# Editing a minibinder against GemA

The binder covered a largely helical surface near the N-terminus of its target, the gammaproteobacterial regulatory protein GemA, along with neighbouring loops. This surface is rich in aromatic and positively charged side chains. All structures and binding effects here were predicted, not measured.

Target sequence: MNRYQQYGLIHKGMKTKLTVELGEFTDEAYRRCLVDLTGKSSCKAMNHVELESVIAHLKEHQYLDGPKPRYQPVKTNNPNRPTDAQWRKLAALCYARGWQGGLKDPALTAFVHRTASVSNVRFLTKVTISEVITGLEKWNAI

Starting binder, 85 residues: MSLLERVRMAAERADRKGGASIEVVVDGMAFFLDFELEKNGNVEVSVYDEDGDEVLLLSTIHYQSIQEFAEDVAEGIRVYAEENQ

Modelled complex:
């Protein structure tokens, strides 16, 4: 685990710890807790031993036991539905286009209707989302 | 536009507008970056790999500027991509 991933674990676990113990997550409480644990108010100032000690503390107190987030804009068990990677690709192309609503942006809905003949993004399949992705990639390249 | 510049612009957009998302490619690997402005005023980025797994999480809480934050986000992605060749 590199130091940048350690920063992420500490941030995640400290949110849980402070919410449980204090009822809220604030910058002041976060920094004070880090000082109490290591003498340092920021993960960036810590060496590898200090980072590991904070992570060990959070694990020992069960503050890192939550499920890992996954990128799943549309949940389905249907094997013909787009993969998570296809959904992520489509969302990124929307944002690159300036469509701030991402997968929910009405401009994408219009593009999908025109390209794949479905009324809503949720009805895309592996095949039709690939066609939409290709169309947006060509359009974004101009 | 460089990886660093794309990350910095997205982080700045999230700071102004509450969120931003970009896709970047590093060493042939695609990463999806979701930036969110948190209630405490910090910008948080979640970085996902092609399989949908969160591979990096960073917050401006550790940095004195969005520029410093963006530098470590970009470096964190580069290190991850190198480790997973």
């Amino acid at each position: 685990m590199n130091r940048y991933q350690q920063y992420g674990l500490i941030h995640k676990g400290m949110k849980t710890k402070l919410t449980v113990e204090l009822g809220e997550f604030t910058d002041e409480a976060y920094r004070r807790c880090l000082v109490d644990l290591t003498g340092k108010s920021s993960c960036k100032a810590m060496n590898h031993v200090e980072l590991e000690s904070v992570i060990a503390h959070l694990k020992e107190h069960q503050y890192l036991d939550g499920p890992k987030p996954r990128y799943q804009p549309v949940k389905t068990n249907n094997p013909n539905r787009p993969t998570d990677a296809q959904w992520r690709k489509l969302a990124a192309l929307c944002y690159a286009r300036g469509w701030q609503g991402g997968l929910k942006d009405p401009a994408l809905t219009a593009f999908v209707h025109r390209t794949a003949s479905v009324s809503n993004v949720r009805f895309l399949t592996k095949v039709t989302i690939s066609e939409v992705i290709t169309g947006l990639e060509k359009w974004n390249a101009i | 536009m460089s990886l660093l510049e794309r990350v910095r612009m997205a982080a700045e957009r999230a700071d102004r507008k509450g969120g931003a998302s970009i896709e970047v490619v590093v060493d042939g690997m695609a990463f999806f970056l979701d930036f969110e402005l948190e209630k405490n005023g910090n910008v948080e980025v979640s970085v996902y790999d092609e399989d949908g797994d969160e591979v990096l999480l960073l917050s401006t809480i550790h940095y004195q500027s969005i520029q410093e934050f963006a530098e470590d986000v970009a470096e964190g992605i580069r290190v991850y991509a190198e480790e997973n060749q």

Each variant was built on and compared with the parent sequence, the best design up to that point.

## 1. I61L/D72E

The I61L/D72E variant was predicted to bind more weakly than the parent sequence. Binder loop residue Leu61 kept isoleucine's contacts with target Asp27, Tyr30 and Arg31. In helix 2, the longer Glu72 lost aspartate's salt bridge to target Lys44, which paired with binder Glu68 instead. Two backbone hydrogen bonds also disappeared, to target Gln5 and Ser42.

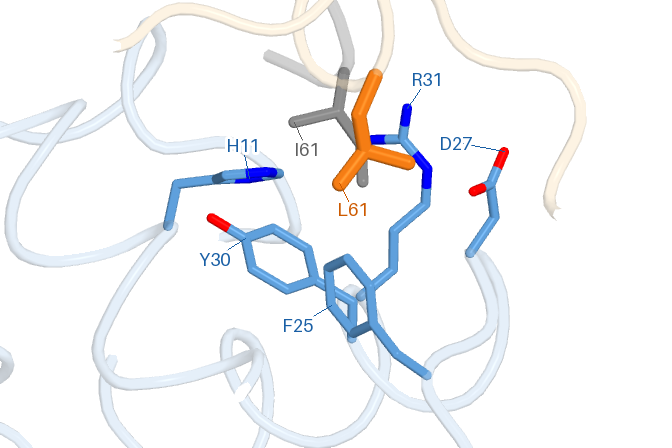
I61L near target Asp27, Tyr30 and Arg31, with the old side chain gray, the new one orange and target residues blue. The close-ups each come from a single predicted structure, whose polar contacts are dashed; some don't hold up in repeat predictions, and the text doesn't count them.

## 2. Y48L

Y48L greatly weakened predicted affinity. In binder strand 3, Tyr48 had rested against target Tyr71, whereas leucine met target Ala85 in a shifted pose. Binder residues 51–53 lost their bonds to target Arg70 and Tyr71, suggesting that the aromatic ring had held this loop in place.

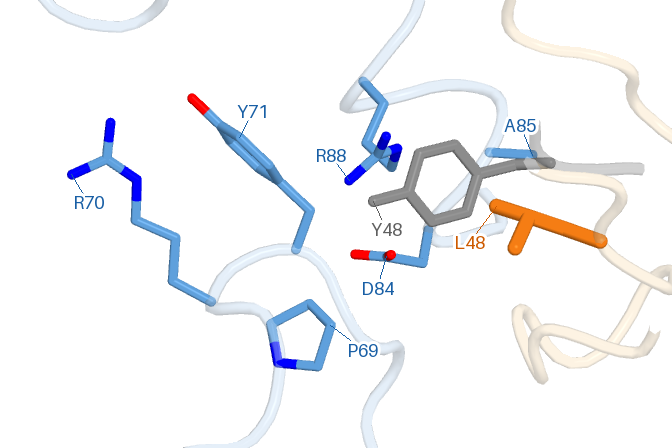
Y48L near target Arg70, Tyr71 and Ala85.

## 3. L57I/Y63H

Calculations indicated that L57I/Y63H disfavored complex formation. Leu57, in binder strand 4, had packed against target Gly8, His11 and Lys12 and made a backbone hydrogen bond with Gly8. Isoleucine kept only the Gly8 packing, perhaps because it branches closer to the backbone. Binder loop residue His63 touched target Lys44, as tyrosine had.

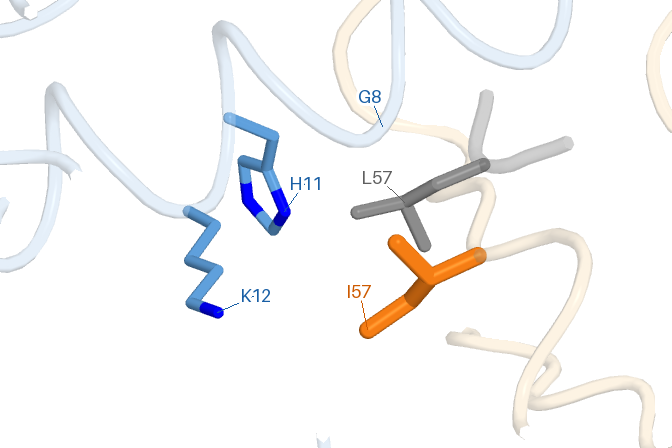
L57I near target Gly8, His11 and Lys12.

## 4. E50W/L58I

The E50W/L58I variant showed essentially unchanged predicted binding and was not kept. Binder loop residue Glu50 had only grazed the target, while tryptophan reached target Lys104, Asn120 and Arg122. In strand 4, Ile58 traded target Tyr7 for Tyr4, and its neighbours lost contacts with target Gln5 and His11. Gains and losses may have cancelled.

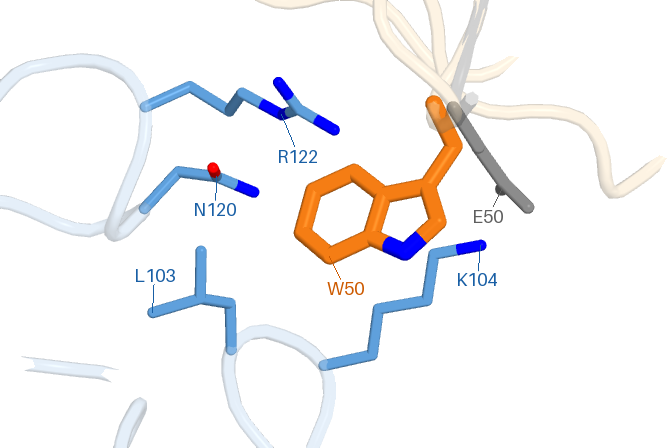
E50W near target Lys104, Asn120 and Arg122, with the old binder laid onto the new pose.

## 5. R13I/Y48M

R13I/Y48M was modelled as a weaker binder than the parent sequence. Position 13, in binder helix 1, had no stable target contact before or after. Flexible Met48 did not reproduce the ring's packing against target Tyr71, the pose moved, and binder Gly52 lost its backbone bond to that residue, echoing Y48L.

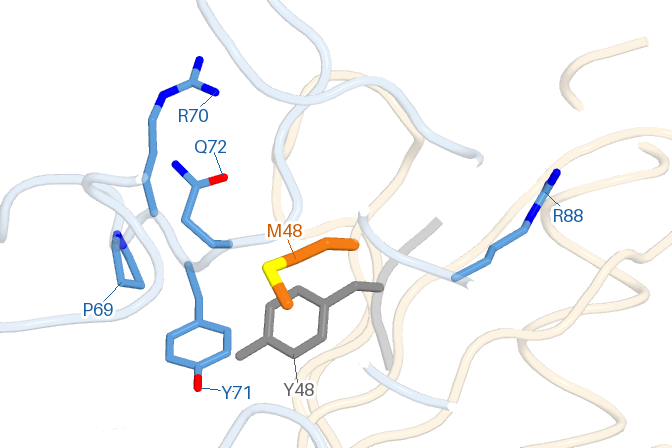
Y48M near target Arg70 and Tyr71.

## 6. H62Y/E75V

H62Y/E75V lowered predicted affinity. In the binder loop, Tyr62 kept the hydrogen bond to target Tyr30 and added packing against Tyr7 and Lys44, but lost histidine's hydrogen bonds with target Ser42 and Cys43. Extra bulk may have been a poor substitute for these. In helix 2, Val75 still touched target Tyr4.

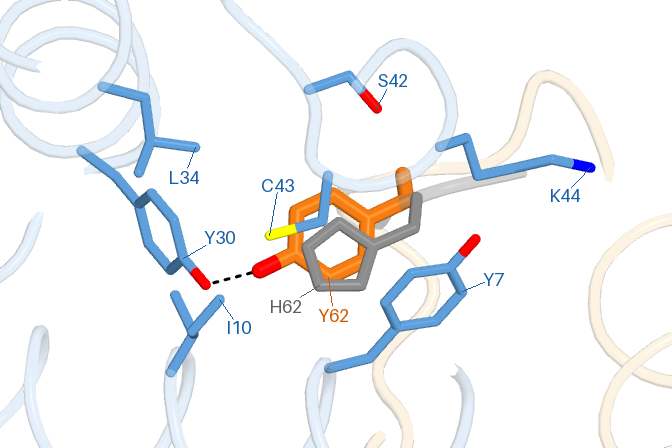
H62Y near target Tyr7, Tyr30, Ser42, Cys43 and Lys44.

## 7. D53F/I61E

The calculations strongly disfavored the D53F/I61E complex, and no reliable binding arrangement emerged. Phenylalanine could not replace the salt bridge from binder Asp53 to target Arg70. Glutamate put a negative charge where binder Ile61 had packed beside target Asp27, inviting repulsion. Either loop edit could have been responsible.

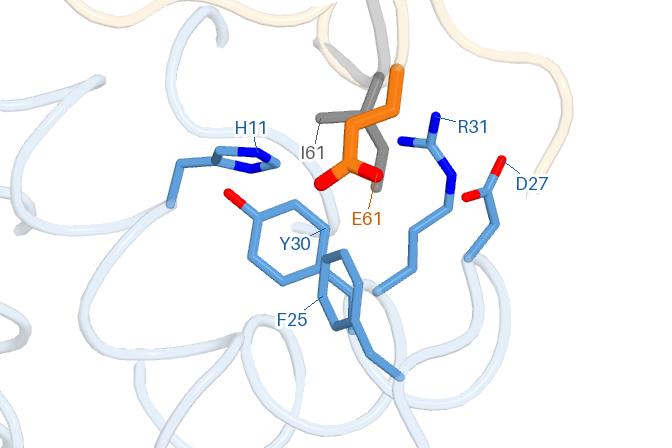
I61E near target Asp27, Tyr30 and Arg31, with the variant laid onto the earlier design's pose.

## 8. S59N

The S59N variant showed better predicted binding and became the parent sequence. In binder strand 4, asparagine lay against target His11, as serine had. Binder Glu68 gained packing against target Lys44, while Glu44 lost its hydrogen bond to target His11 and Leu57 its contact with target Lys12. These contacts did not clearly explain the gain.

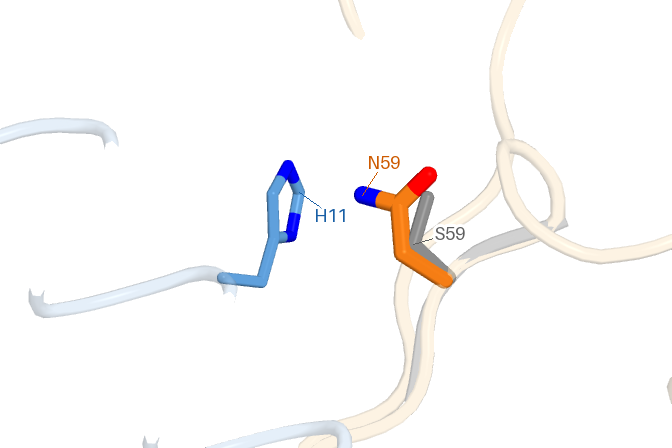
S59N beside target His11, with the old binder laid onto the new pose.

## 9. M9A/S21E

Against the new parent sequence, M9A/S21E was a weaker binder in the model. Glu21, in binder strand 1, gained a salt bridge to target Arg81 where serine had made no lasting contact. Position 9 in helix 1 stayed off the interface. The contacts left the decline unexplained, though the smaller alanine may have loosened the binder's own packing.

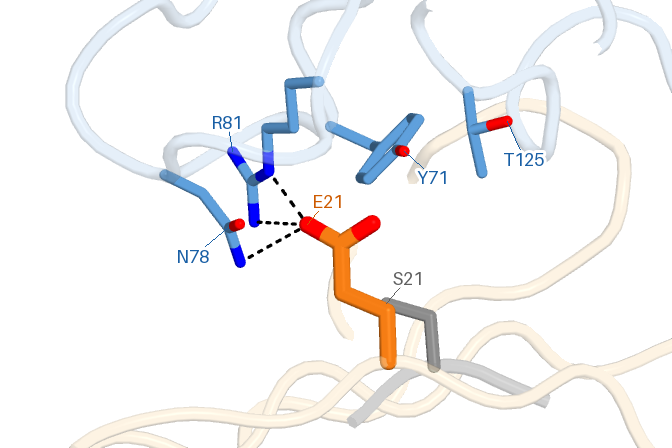
S21E near target Asn78 and Arg81.

## 10. E23I/E44R

E23I/E44R reduced computed affinity. In binder strand 1, Ile23 lost glutamate's contact with target Phe123. In strand 3, Arg44 reversed the charge facing target Lys15, and the salt bridges to that lysine from both binder positions 44 and 38 vanished. Charge repulsion was a plausible contributor.

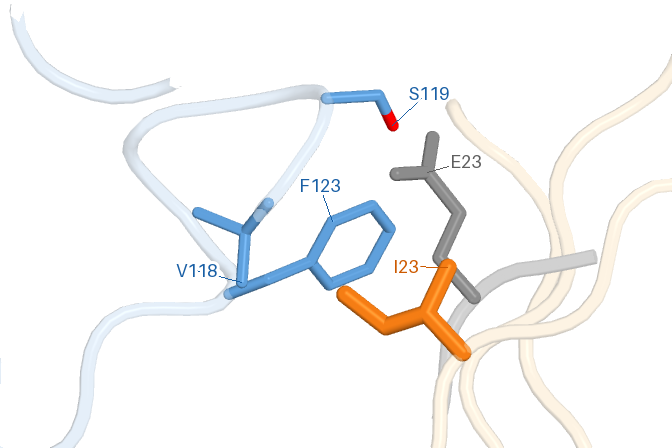
E23I near target Ser119 and Phe123.

## 11. D51E/G52D

Calculations indicated that D51E/G52D made complex formation less favorable. Binder loop position 51 touched the target only lightly with either acid. Asp52 gave up glycine's backbone hydrogen bond with target Tyr71 and paired with target Arg122 as the pose shifted. Glycine may have allowed a backbone shape that aspartate adopted less readily.

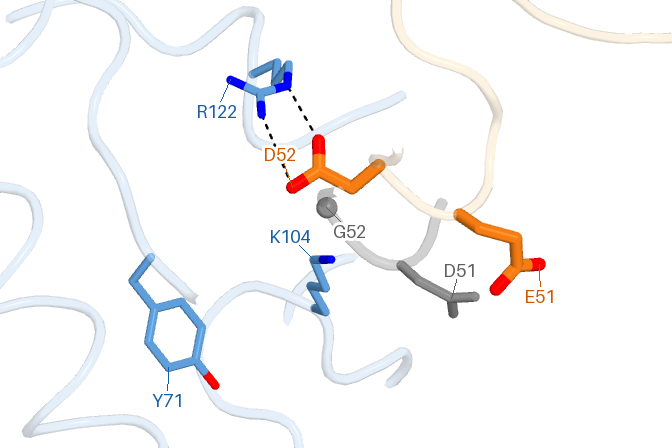
D51E/G52D near target Tyr71, Lys104 and Arg122.

## 12. L56R/I61T

The L56R/I61T variant showed far poorer predicted binding and had no dependable pose. Leu56, in binder strand 4, had packed against target Tyr4 and Gln5, and loop residue Ile61 against target His11, Asp27 and Tyr30. Both edits replaced hydrophobic packing residues with polar ones, so their effects could not be separated.

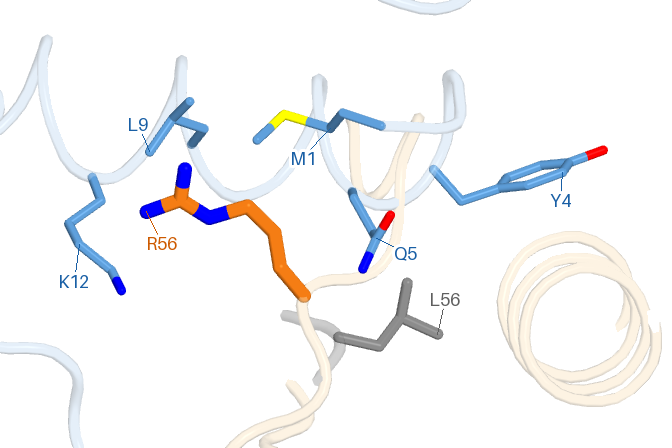
L56R near target Tyr4, Gln5 and Lys12, with the variant laid onto the earlier design's pose.

## 13. E54Y

E54Y was expected to bind more weakly than the parent sequence. In the binder loop, tyrosine still packed against target Pro69 but lost both the backbone hydrogen bond with it and the salt bridge to target Lys12. Contacts with target Asn2 and Tyr4 were lost elsewhere. Packing alone apparently could not replace glutamate's polar links.

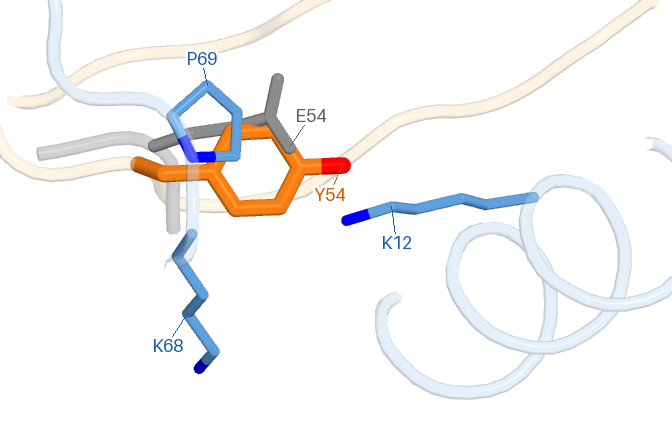
E54Y near target Lys12 and Pro69.

## 14. Y48D

Y48D sharply cut predicted affinity. Binder Tyr48 had packed against target Arg70 and Tyr71, but the short aspartate held no contact and the pose changed. Even beside an arginine, a broad ring seemed more useful than a negative charge.

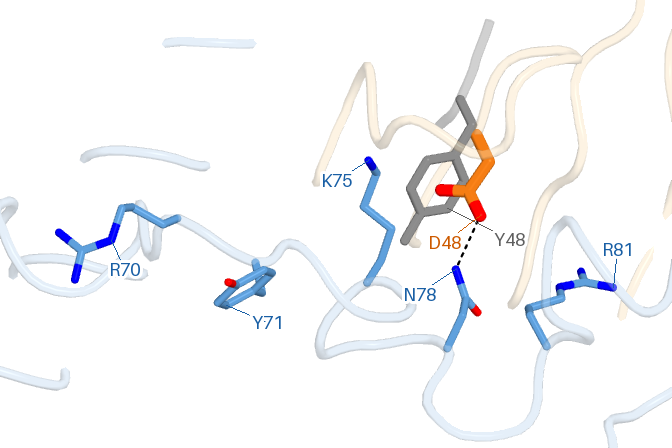
Y48D near target Arg70 and Tyr71.

## 15. E36Q/E54D

The modelled complex was strongly disfavored by E36Q/E54D. Position 36, in binder strand 2, made no stable contact either way. Asp54 kept the charge but lost target Lys12 and Pro69, the pose moved, and binder Leu56 left target Tyr4 and Gln5. Glutamate's extra length probably mattered, although E54D was not tested alone.

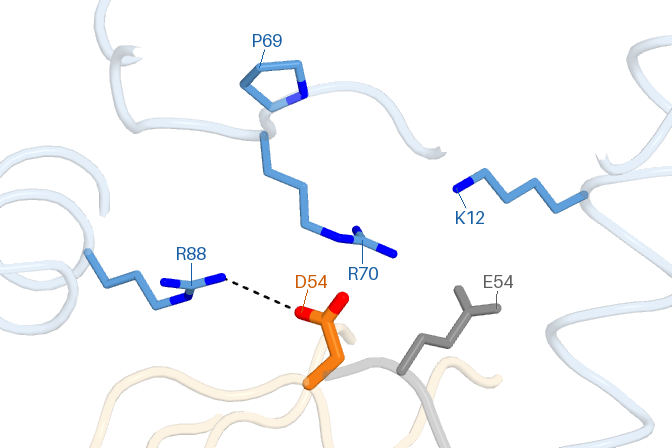
E54D near target Lys12 and Pro69.

## 16. A30T/H62D

The A30T/H62D variant showed improved predicted binding and became the parent sequence. Thr30, in binder strand 2, brushed target Ser119 and Phe123, where alanine had made no stable contact. Loop residue Asp62 kept the hydrogen bond to target Tyr30 and exchanged a bond with Ser42 for one to the Cys43 backbone, and binder Ile61 gained target Phe25. A compact carboxylate is well suited to accepting such bonds, but neither edit was isolated.

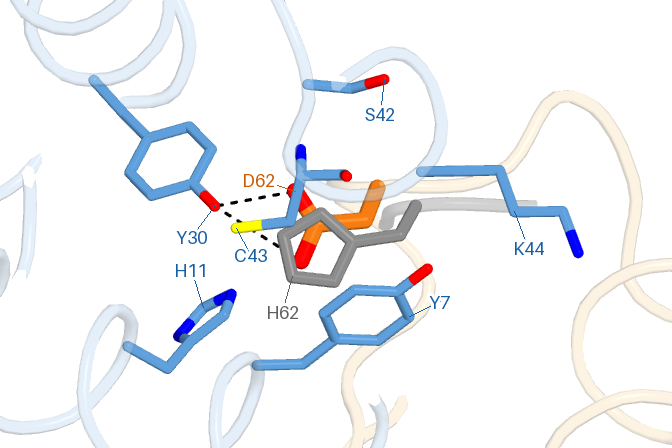
H62D near target Tyr30, Ser42 and Cys43.

## 17. S21E/L58F

S21E/L58F was predicted to bind more strongly than the parent sequence and replaced it. In binder strand 4, Phe58 contacted both target Tyr4 and Tyr7, where leucine had reached only Tyr7. Glu21 lost serine's hydrogen bond to target Asn78 and merely grazed target Tyr71, while binder Leu57 lost its backbone bond with target Gly8. Broader aromatic packing was a plausible but unproven source of the gain.

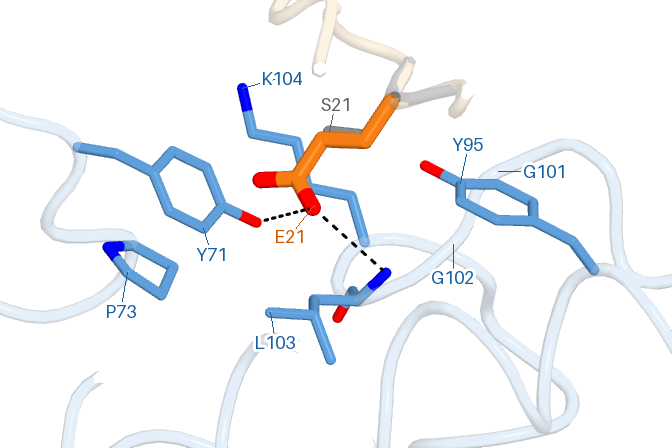
S21E near target Tyr71, with the old binder laid onto the new pose.

## 18. E23N/D51E

E23N/D51E left predicted affinity about the same and was not kept. Binder strand position 23 had no stable contact before or after. Loop residue Glu51 lost aspartate's backbone hydrogen bond to target Arg70, while binder Phe32 gained packing against target Tyr71, possibly compensating.

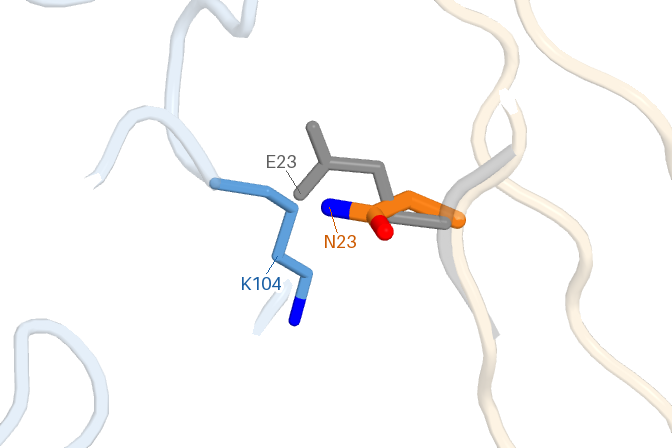
E23N near target Lys104, with the old binder laid onto the new pose.

## The best design and what GemA wants

Variant 17 was the best design, carrying S21E/A30T/L58F/S59N/H62D. Its interface was modelled with confidence, and its predicted binding was far better than that of the starting binder.

Final binder: MSLLERVRMAAERADRKGGAEIEVVVDGMTFFLDFELEKNGNVEVSVYDEDGDEVLLFNTIDYQSIQEFAEDVAEGIRVYAEENQ

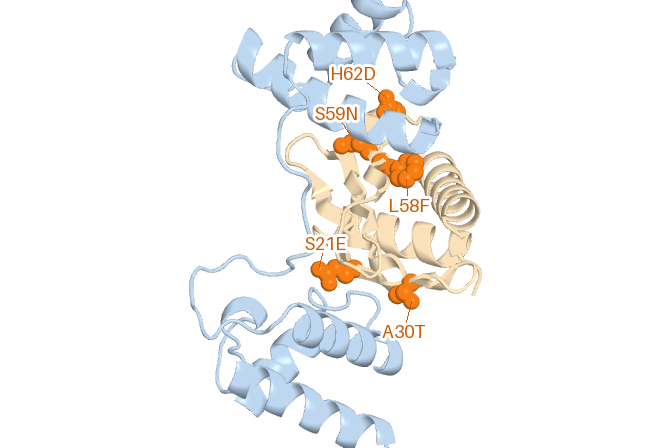
The final complex, with the target pale blue, the binder pale orange and side chains that differ from the start as orange spheres.

The predictions favored a hydrophobic strand 4 along the target's N-terminal helix, with binder Leu56, Leu57 and Phe58 covering target Tyr4 through Lys12, and Asn59 against target His11. In the following binder loop, they favored designs with Ile61 against target Phe25, Asp27 and Tyr30, and a small hydrogen-bond acceptor, Asp62, at target Tyr30 and Cys43. On the other flank, they favored binder Tyr48 and Gly52 against target Tyr71.

Binder acids met the target's positive charges: Glu38 and Glu44 at Lys15, Asp53 at Arg70, Glu54 at Lys12, and Asp72 at Lys44. The evidence was clearest for Tyr48 and Glu54, since most other positions changed only in pairs.

The predictions argued against removing the ring at binder position 48, shortening or neutralizing Glu54, reversing the charge at 44, or putting polar side chains at 56 and 61. New contacts outside this surface did not reliably help.